# Changing a minibinder against a urea amidolyase-related protein

The target was a urea amidolyase-related protein from the Pseudomonas syringae group, possibly a single domain of it.

Target sequence: MMLDGLPAIRVLPAAEFDCFSAEAQATFFAGEWKITTQSNRYGYRMEGTPLIAREALEIRSHGIVPGVIQVPHGGQPIVQMRDAQPSGGYPKFATVIEADLWRLGQAPIGSKVRFVQCSYDEAVEALDTNHAFIEDARRMLALRSLQGHR

Starting binder sequence: EDETIYEVLEFIKNDDITEDVVENAKEFLEELEENGDYFPFYLSEEFKDELVEVFKELIEIYQ

Predicted starting complex, target first:
Amino acid sequence: MMLDGLPAIRVLPAAEFDCFSAEAQATFFAGEWKITTQSNRYGYRMEGTPLIAREALEIRSHGIVPGVIQVPHGGQPIVQMRDAQPSGGYPKFATVIEADLWRLGQAPIGSKVRFVQCSYDEAVEALDTNHAFIEDARRMLALRSLQGHR
Amino acid sequence: EDETIYEVLEFIKNDDITEDVVENAKEFLEELEENGDYFPFYLSEEFKDELVEVFKELIEIYQ
Repeated sequence: MMLDGLPAIRVLPAAEFDCFSAEAQATFFAGEWKITTQSNRYGYRMEGTPLIAREALEIRSHGIVPGVIQVPHGGQPIVQMRDAQPSGGYPKFATVIEADLWRLGQAPIGSKVRFVQCSYDEAVEALDTNHAFIEDARRMLALRSLQGHR
Repeated sequence: EDETIYEVLEFIKNDDITEDVVENAKEFLEELEENGDYFPFYLSEEFKDELVEVFKELIEIYQ
């Protein structure tokens, strides 16, 4: 799935989404976000127009699941890519839906992505779509096996 | 080398299987087996198992 020639990665708003201004929220979805060279297998450090919270936020850190997007004071999102101990107590802006994590993870370092908001129902449906896609590939292979592939 | 998992699945689905498609599937399985949870992005266990089964079937057919 592409938007304006860049991969479109679907997200759901997270617990502190509403702590950011409407302008910051719009900037996130309108922005082209570069996966910086400071990214690694645990977290992708994104670069774009900074996202500024309406007021300074201090929250207690707790476990982070893959896909959570945190926004430190500098306004540059960090997408958590693996289960890890949270750092810094940064606000949770959004979460990449489970169905799209592998798409984000295969985007090259230095490339750009877009984020798009989806509904919870769309996020659940996207998992079914992934399973159906794999099943379609499996069915093609089964057909080839029955017909002989020489 | 440049094929993503999504692109490999798309080639399989469209019955457009080249030597590169098979080689990318082999590379994916080798990376997953050698690195386990170290693999560079999250896959749920169910999704991972389904991908592994498809890629193993591909390789078995096109060895």

Every structure described here, and every gain, loss or absence of effect, was estimated by computation rather than measured.

Step 1. Leu51Met, in the binder's third helix, was predicted to be harmful. Leucine had rested against the target's Ile134, whereas methionine found no lasting partner, and binder Ile5 also lost touch with target Trp102. A branched side chain probably fitted this hydrophobic spot better than a flexible one. The starting design remained the parent sequence, the best so far and the basis for the next change.

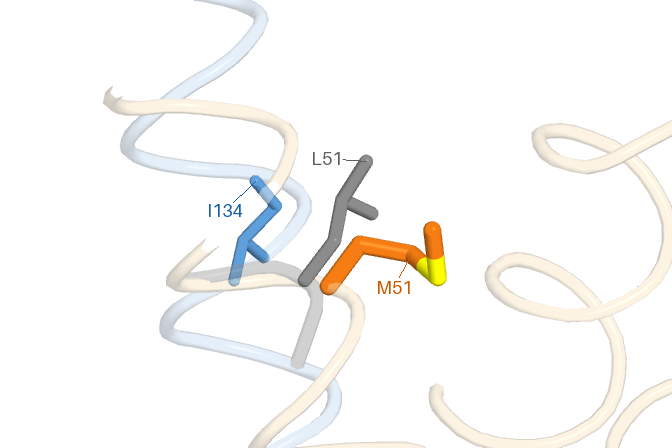
Leu51Met beside target Ile134, with the old side chain in gray, the new one in orange and the target's residues in blue. Here and below, any dashes link polar atoms that lie close in one sampled model; the text goes by what most predictions agree on, which may be fewer bonds.

Step 2. With Ile5Tyr + Tyr6Phe + Leu9Arg + Ser44Asp, computed binding went down sharply. The complex could no longer be placed reliably. The first three positions, all in the first helix, had between them covered the target's Trp102, Gln106 and Phe133. Arginine may have been unwelcome against an aromatic patch, and aspartate near the target's Glu98, but neither was tested alone.

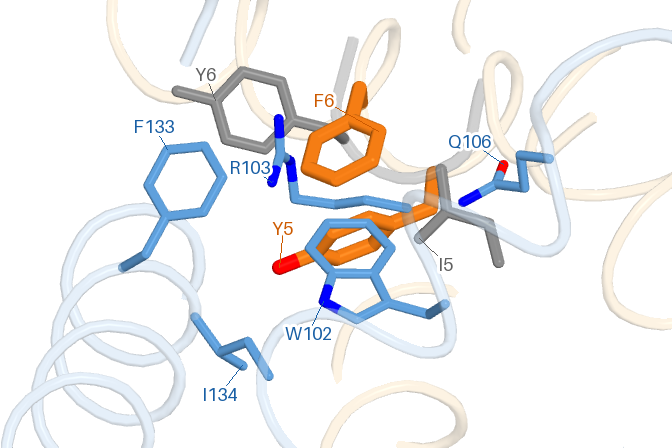
Ile5Tyr and Tyr6Phe, laid onto the earlier pose, with target Trp102, Gln106 and Phe133.

Step 3. The modelled interface deteriorated with Asp15Glu + Tyr38Ser + Phe41Ile + Glu50Met. Binder Glu15 kept the salt bridge to target Arg144, and Ser38 stayed as peripheral as the tyrosine had been. However, the loop's Ile41 lost the phenylalanine's packing on target Trp102, Gly105 and Gln106, and Met50 could not keep the hydrogen bond to target His131. Either loss might have contributed.

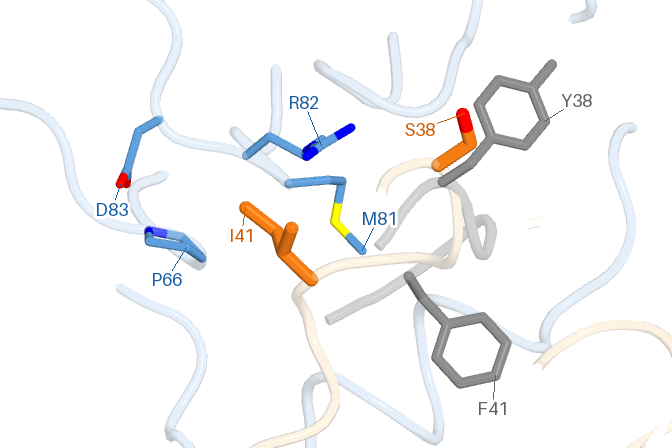
Phe41Ile and Tyr38Ser, with the old binder laid onto the new pose, near target Pro66, Met81 and Arg82.

Step 4. Glu46Ser was predicted to be harmless, though no better. The glutamate, in the third helix, had leaned on the target's His131, and the shorter serine made no regular contact. That contact seemed dispensable. The parent sequence was kept.

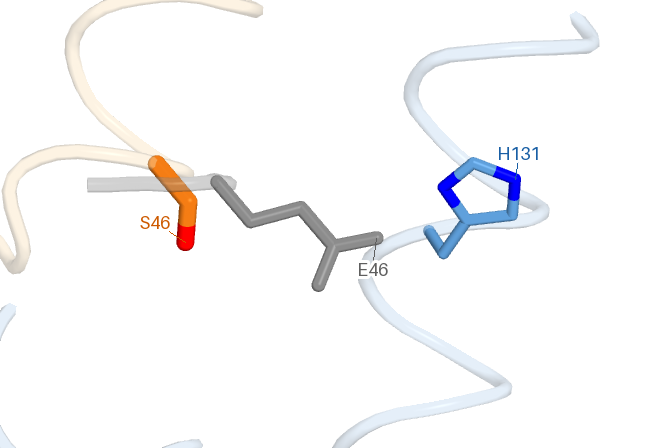
Glu46Ser beside target His131.

Step 5. Leu9Ile + Ile17Arg + Phe47Trp + Ile61Ser scored far below the parent sequence. No dependable pose emerged. Binder Phe47 had sat among the target's Trp102, Asn130 and Ile134, where tryptophan may have been too large. Binder Ile61 had packed on target Leu141 and Ile17 had grazed it, so polar replacements may also have weakened that hydrophobic patch.

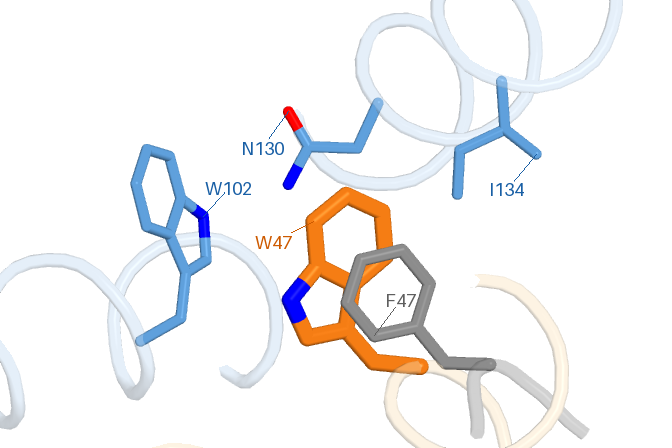
Phe47Trp with target Trp102, Asn130 and Ile134.

Step 6. Ile5Tyr, now alone, made the modelled interaction weaker. The tyrosine still reached target Trp102 but lost both the packing and the backbone hydrogen bond with target Gln106. Binder Leu43 and Phe47 also came away from Trp102, and Glu46 from target His131. The bulky ring seemed to have shifted the binder on its site.

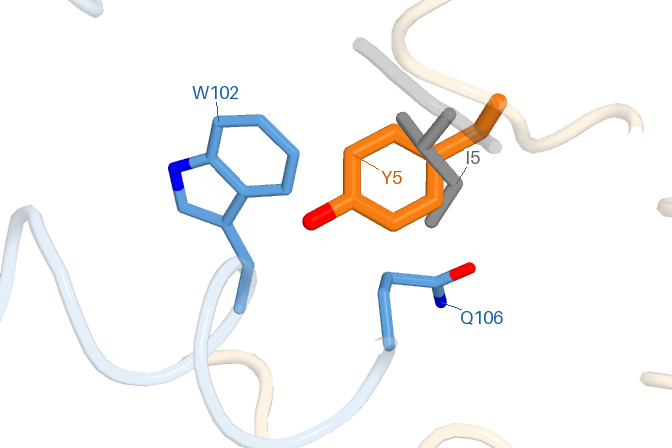
Ile5Tyr with target Trp102 and Gln106.

Step 7. Leu51Lys was predicted to be very harmful. Where leucine had met the target's Ile134, lysine left the binder without a credible pose. Burying a charge against a hydrocarbon side chain is costly, which could explain why this fared worse than methionine.

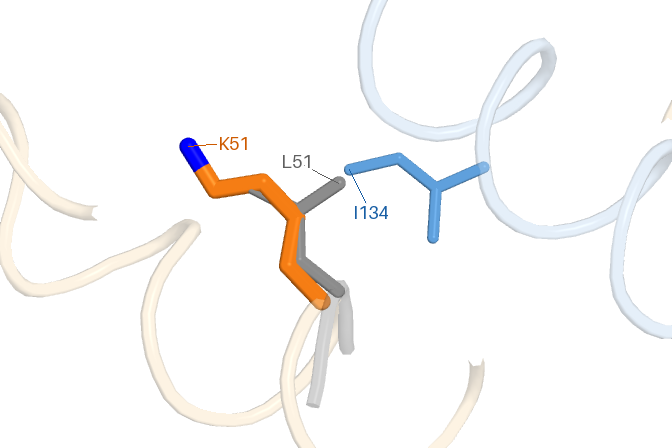
Leu51Lys beside target Ile134.

Step 8. With Tyr6Glu, the modelled interface improved. Glutamate kept this first-helix position's packing on target Trp102 and Phe133 and added a salt bridge to target Arg103. Its carbon chain could apparently lie along the rings while its charged tip reached the arginine. Binder Glu57 also gained a salt bridge, to target Arg138. This variant became the parent sequence.

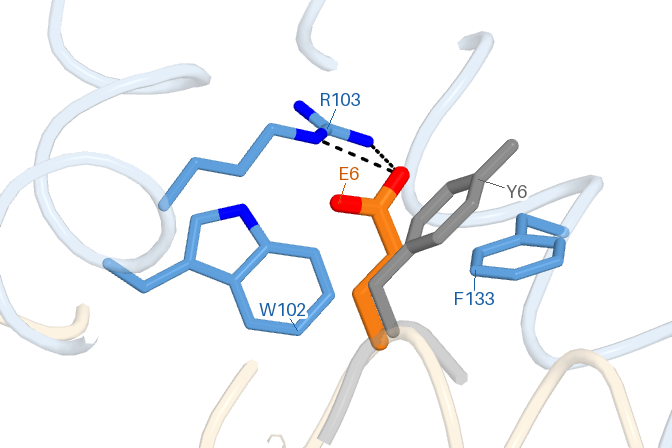
Tyr6Glu with target Trp102, Arg103 and Phe133.

Step 9. Computed binding fell steeply with Glu6Ala + Leu43Met + Glu53Phe + Leu58His. The prediction settled on no trustworthy arrangement. Alanine removed the charge that had paired with target Arg103, and histidine put a polar ring where binder Leu58 had met target Leu141. Both were plausible causes, inseparable from the changes at the binder's Leu43, which had touched target Trp102, and its outlying Glu53.

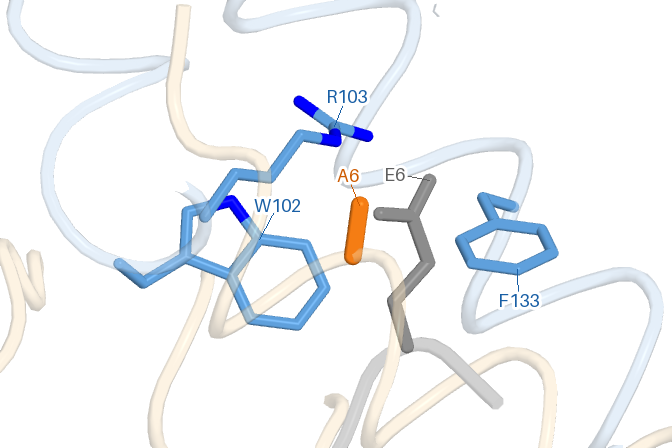
Glu6Ala, laid onto the earlier pose, with target Trp102, Arg103 and Phe133.

Step 10. Leu9Lys + Tyr42Asp + Val54Asp + Leu58Met made the modelled interaction much weaker. The binder's placement became uncertain. Three packing residues had turned into charged ones: Leu9 against target Trp102 and Phe133, Tyr42 against target Pro66 and Glu98, and Val54 against target Arg138. Aspartate might in principle have paired with that arginine, but the combined loss of nonpolar surface probably mattered more.

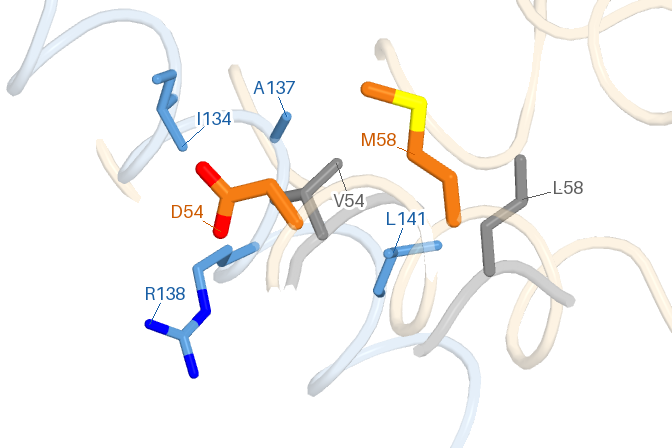
Val54Asp and Leu58Met, laid onto the earlier pose, with target Ile134, Arg138 and Leu141.

Step 11. The modelled interface deteriorated greatly with Glu10Asp + Lys13Gln + Pro40Tyr + Phe41Trp. The first-helix replacements kept their contacts with target Phe133, and Gln13 added a hydrogen bond to target Asp136. In the loop, Tyr40 lost the proline's contacts with target Arg41, Tyr44 and Gly105, while Trp41 left target Trp102 for Arg41, Tyr44 and Met81. Removing a rigid proline may have unsettled the loop, though the contacts did not fully explain so large a drop.

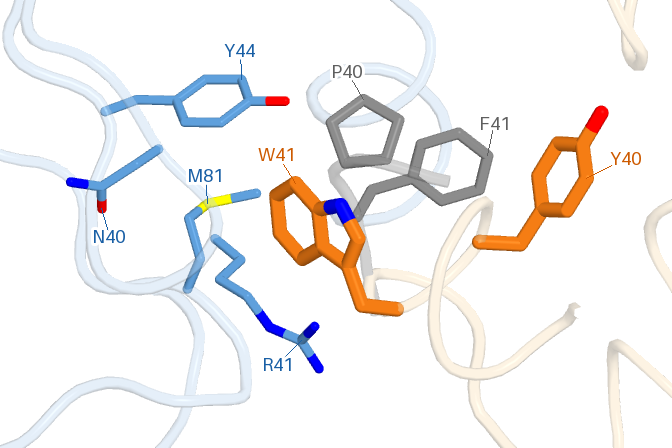
Phe41Trp and Pro40Tyr, with the old binder laid onto the new pose, near target Arg41, Tyr44 and Met81.

Step 12. Tyr38Ser + Leu43Val + Ser44Val + Val52Ile was predicted to be helpful. Of the new residues, only the loop's Val44 held a steady contact, packing on target Glu98, which serine had merely brushed. Val43 gave up the leucine's contact with target Trp102. Binder Phe41 left target Gln106 and gained target Arg41, Tyr44 and Met81, while binder Asp37 lost a salt bridge to target Arg82. The gain may have come from reseating the loop, but no single change could be credited. All four passed into the new parent sequence.

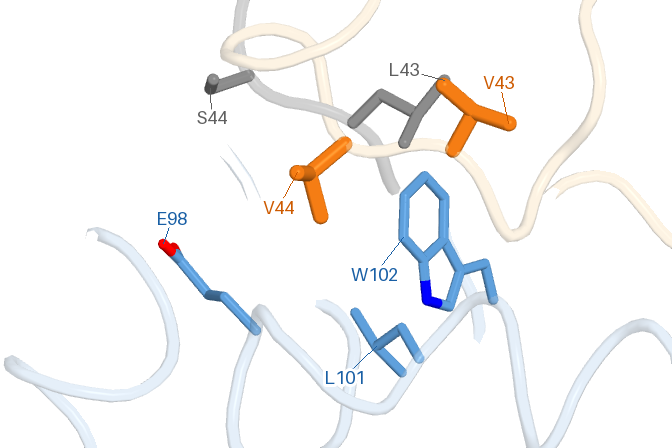
Ser44Val and Leu43Val with target Glu98, Leu101 and Trp102.

Step 13. Computed binding went down with Glu50Tyr. The third helix's glutamate had hydrogen-bonded to target His131 and packed on target Ile134, whereas tyrosine only lay against the histidine. Binder Phe41 also lost its newly gained contacts. Methionine had dropped the same hydrogen bond in step 3, suggesting that this position benefited from a well-placed acceptor.

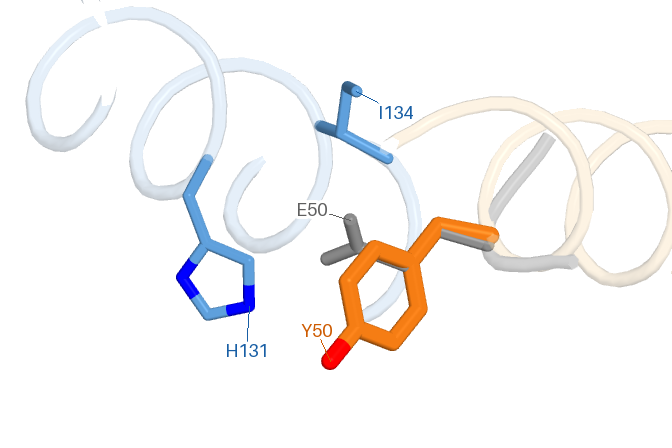
Glu50Tyr with target His131 and Ile134.

Step 14. Leu9Ile left computed binding essentially unchanged. Isoleucine kept the contact with target Phe133 but not with Trp102, and binder Ile61 picked up target Ser145. Either branched hydrophobic residue seemed adequate, making this change an unlikely sole cause of the drop in step 5. It was not carried forward.

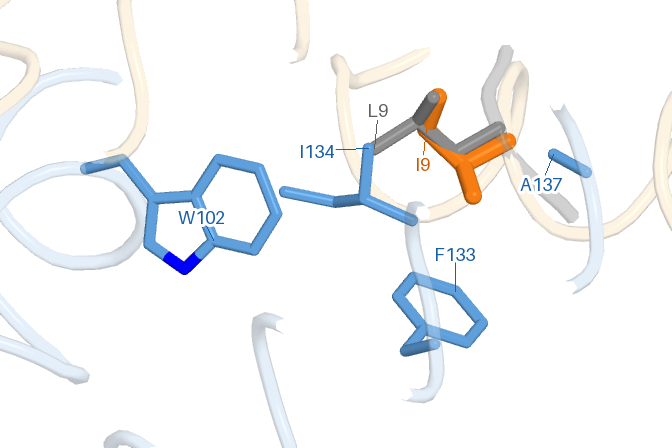
Leu9Ile with target Trp102, Phe133 and Ile134.

Step 15. Ile5Leu scored level with the parent sequence. Leucine lost the packing on target Trp102 and Gln106 but, unlike tyrosine, preserved the backbone hydrogen bond to Gln106. Leaving that bond undisturbed may have mattered more than side-chain packing here. Isoleucine stayed.

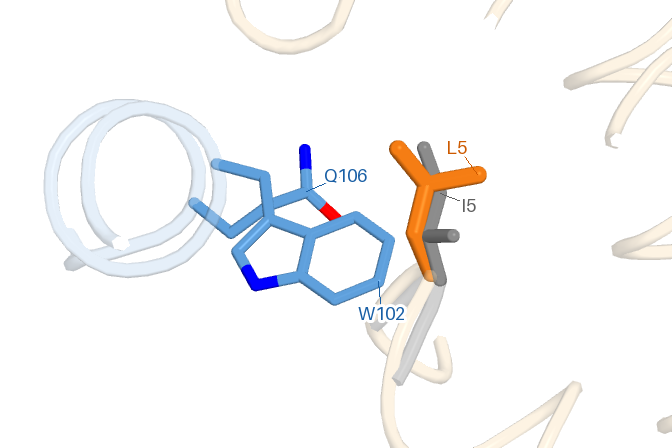
Ile5Leu with target Trp102 and Gln106.

Step 16. The modelled interaction got far weaker with Phe39Leu + Tyr42Asn + Leu51Asn + Glu57Ile. No convincing pose remained. Binder Phe39 had packed on target Arg82, and Tyr42 on target Trp102, Gly105 and Gln106, with a backbone hydrogen bond to Trp102 as well. Both rings were now gone. A polar residue at position 51, facing target Trp102 and Ile134, was another likely liability, while Glu57 had been marginal by then.

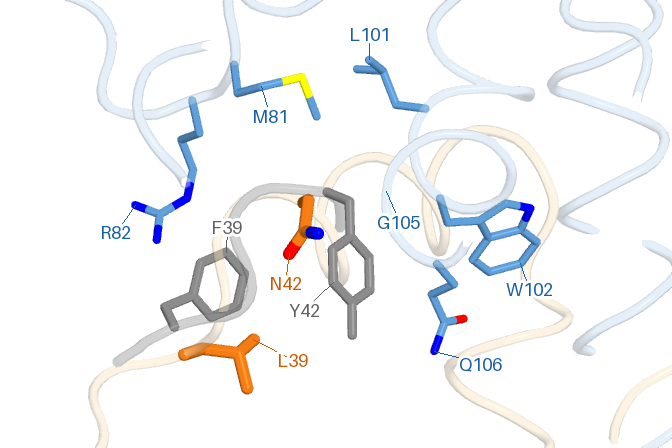
Tyr42Asn and Phe39Leu, laid onto the earlier pose, with target Arg82, Trp102, Gly105 and Gln106.

Step 17. Phe41Tyr + Val44Leu + Glu46Asp + Phe47Leu scored below the parent sequence. Binder Tyr41 held none of the phenylalanine's contacts, and Leu44 moved from target Glu98 to Trp102. Asp46 lost the hydrogen bond to target His131 while staying near the like-charged Glu98, and the smaller Leu47 no longer reached target Leu127. Binder Tyr42 also left target Trp102 and Gln106, so a displaced loop may have contributed. These changes were dropped.

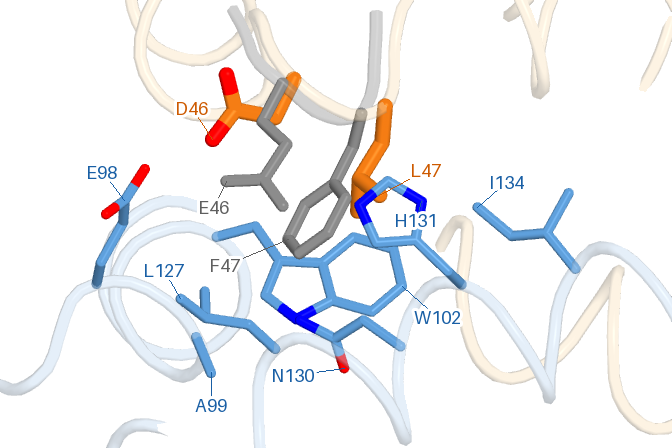
Phe47Leu and Glu46Asp with target Glu98, Leu127, His131 and Ile134.

The best design overall came from step 12 and carried Tyr6Glu + Tyr38Ser + Leu43Val + Ser44Val + Val52Ile. Its computed binding was far above that of the starting design, and its interface was predicted with confidence.

Final binder sequence: EDETIEEVLEFIKNDDITEDVVENAKEFLEELEENGDSFPFYVVEEFKDELIEVFKELIEIYQ

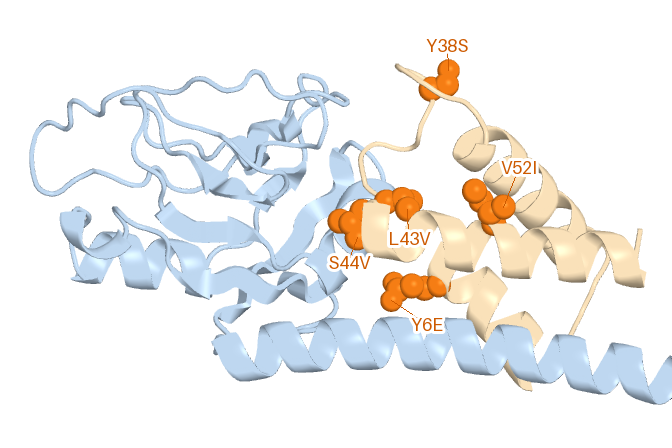
The whole final complex, with the target in pale blue, the binder in pale orange and the side chains that differ from the start as orange spheres.

For this target, the predictions favored hydrophobic cover over its Trp102, Phe133, Ile134 and Leu141. On the binder, that meant leucine or isoleucine at positions 5 and 9, and leucine at 51, where methionine and lysine each did harm. Phe47, Leu58 and Ile61 completed the cover, although they were only changed in groups.

Around this patch, the predictions favored binder Glu6 opposite target Arg103 and binder Glu50 opposite target His131. An acidic residue at binder position 15 paired with target Arg144, though its value was not isolated, and Glu46 appeared dispensable. In the binder's loop, the preferred combination kept Phe39, Pro40, Phe41 and Tyr42 and added Val44, again on the evidence of grouped changes. The things to avoid were tyrosine at binder positions 5 or 50, charged or polar residues in the hydrophobic core of the interface and, more tentatively, replacing the loop's proline, phenylalanines or Tyr42.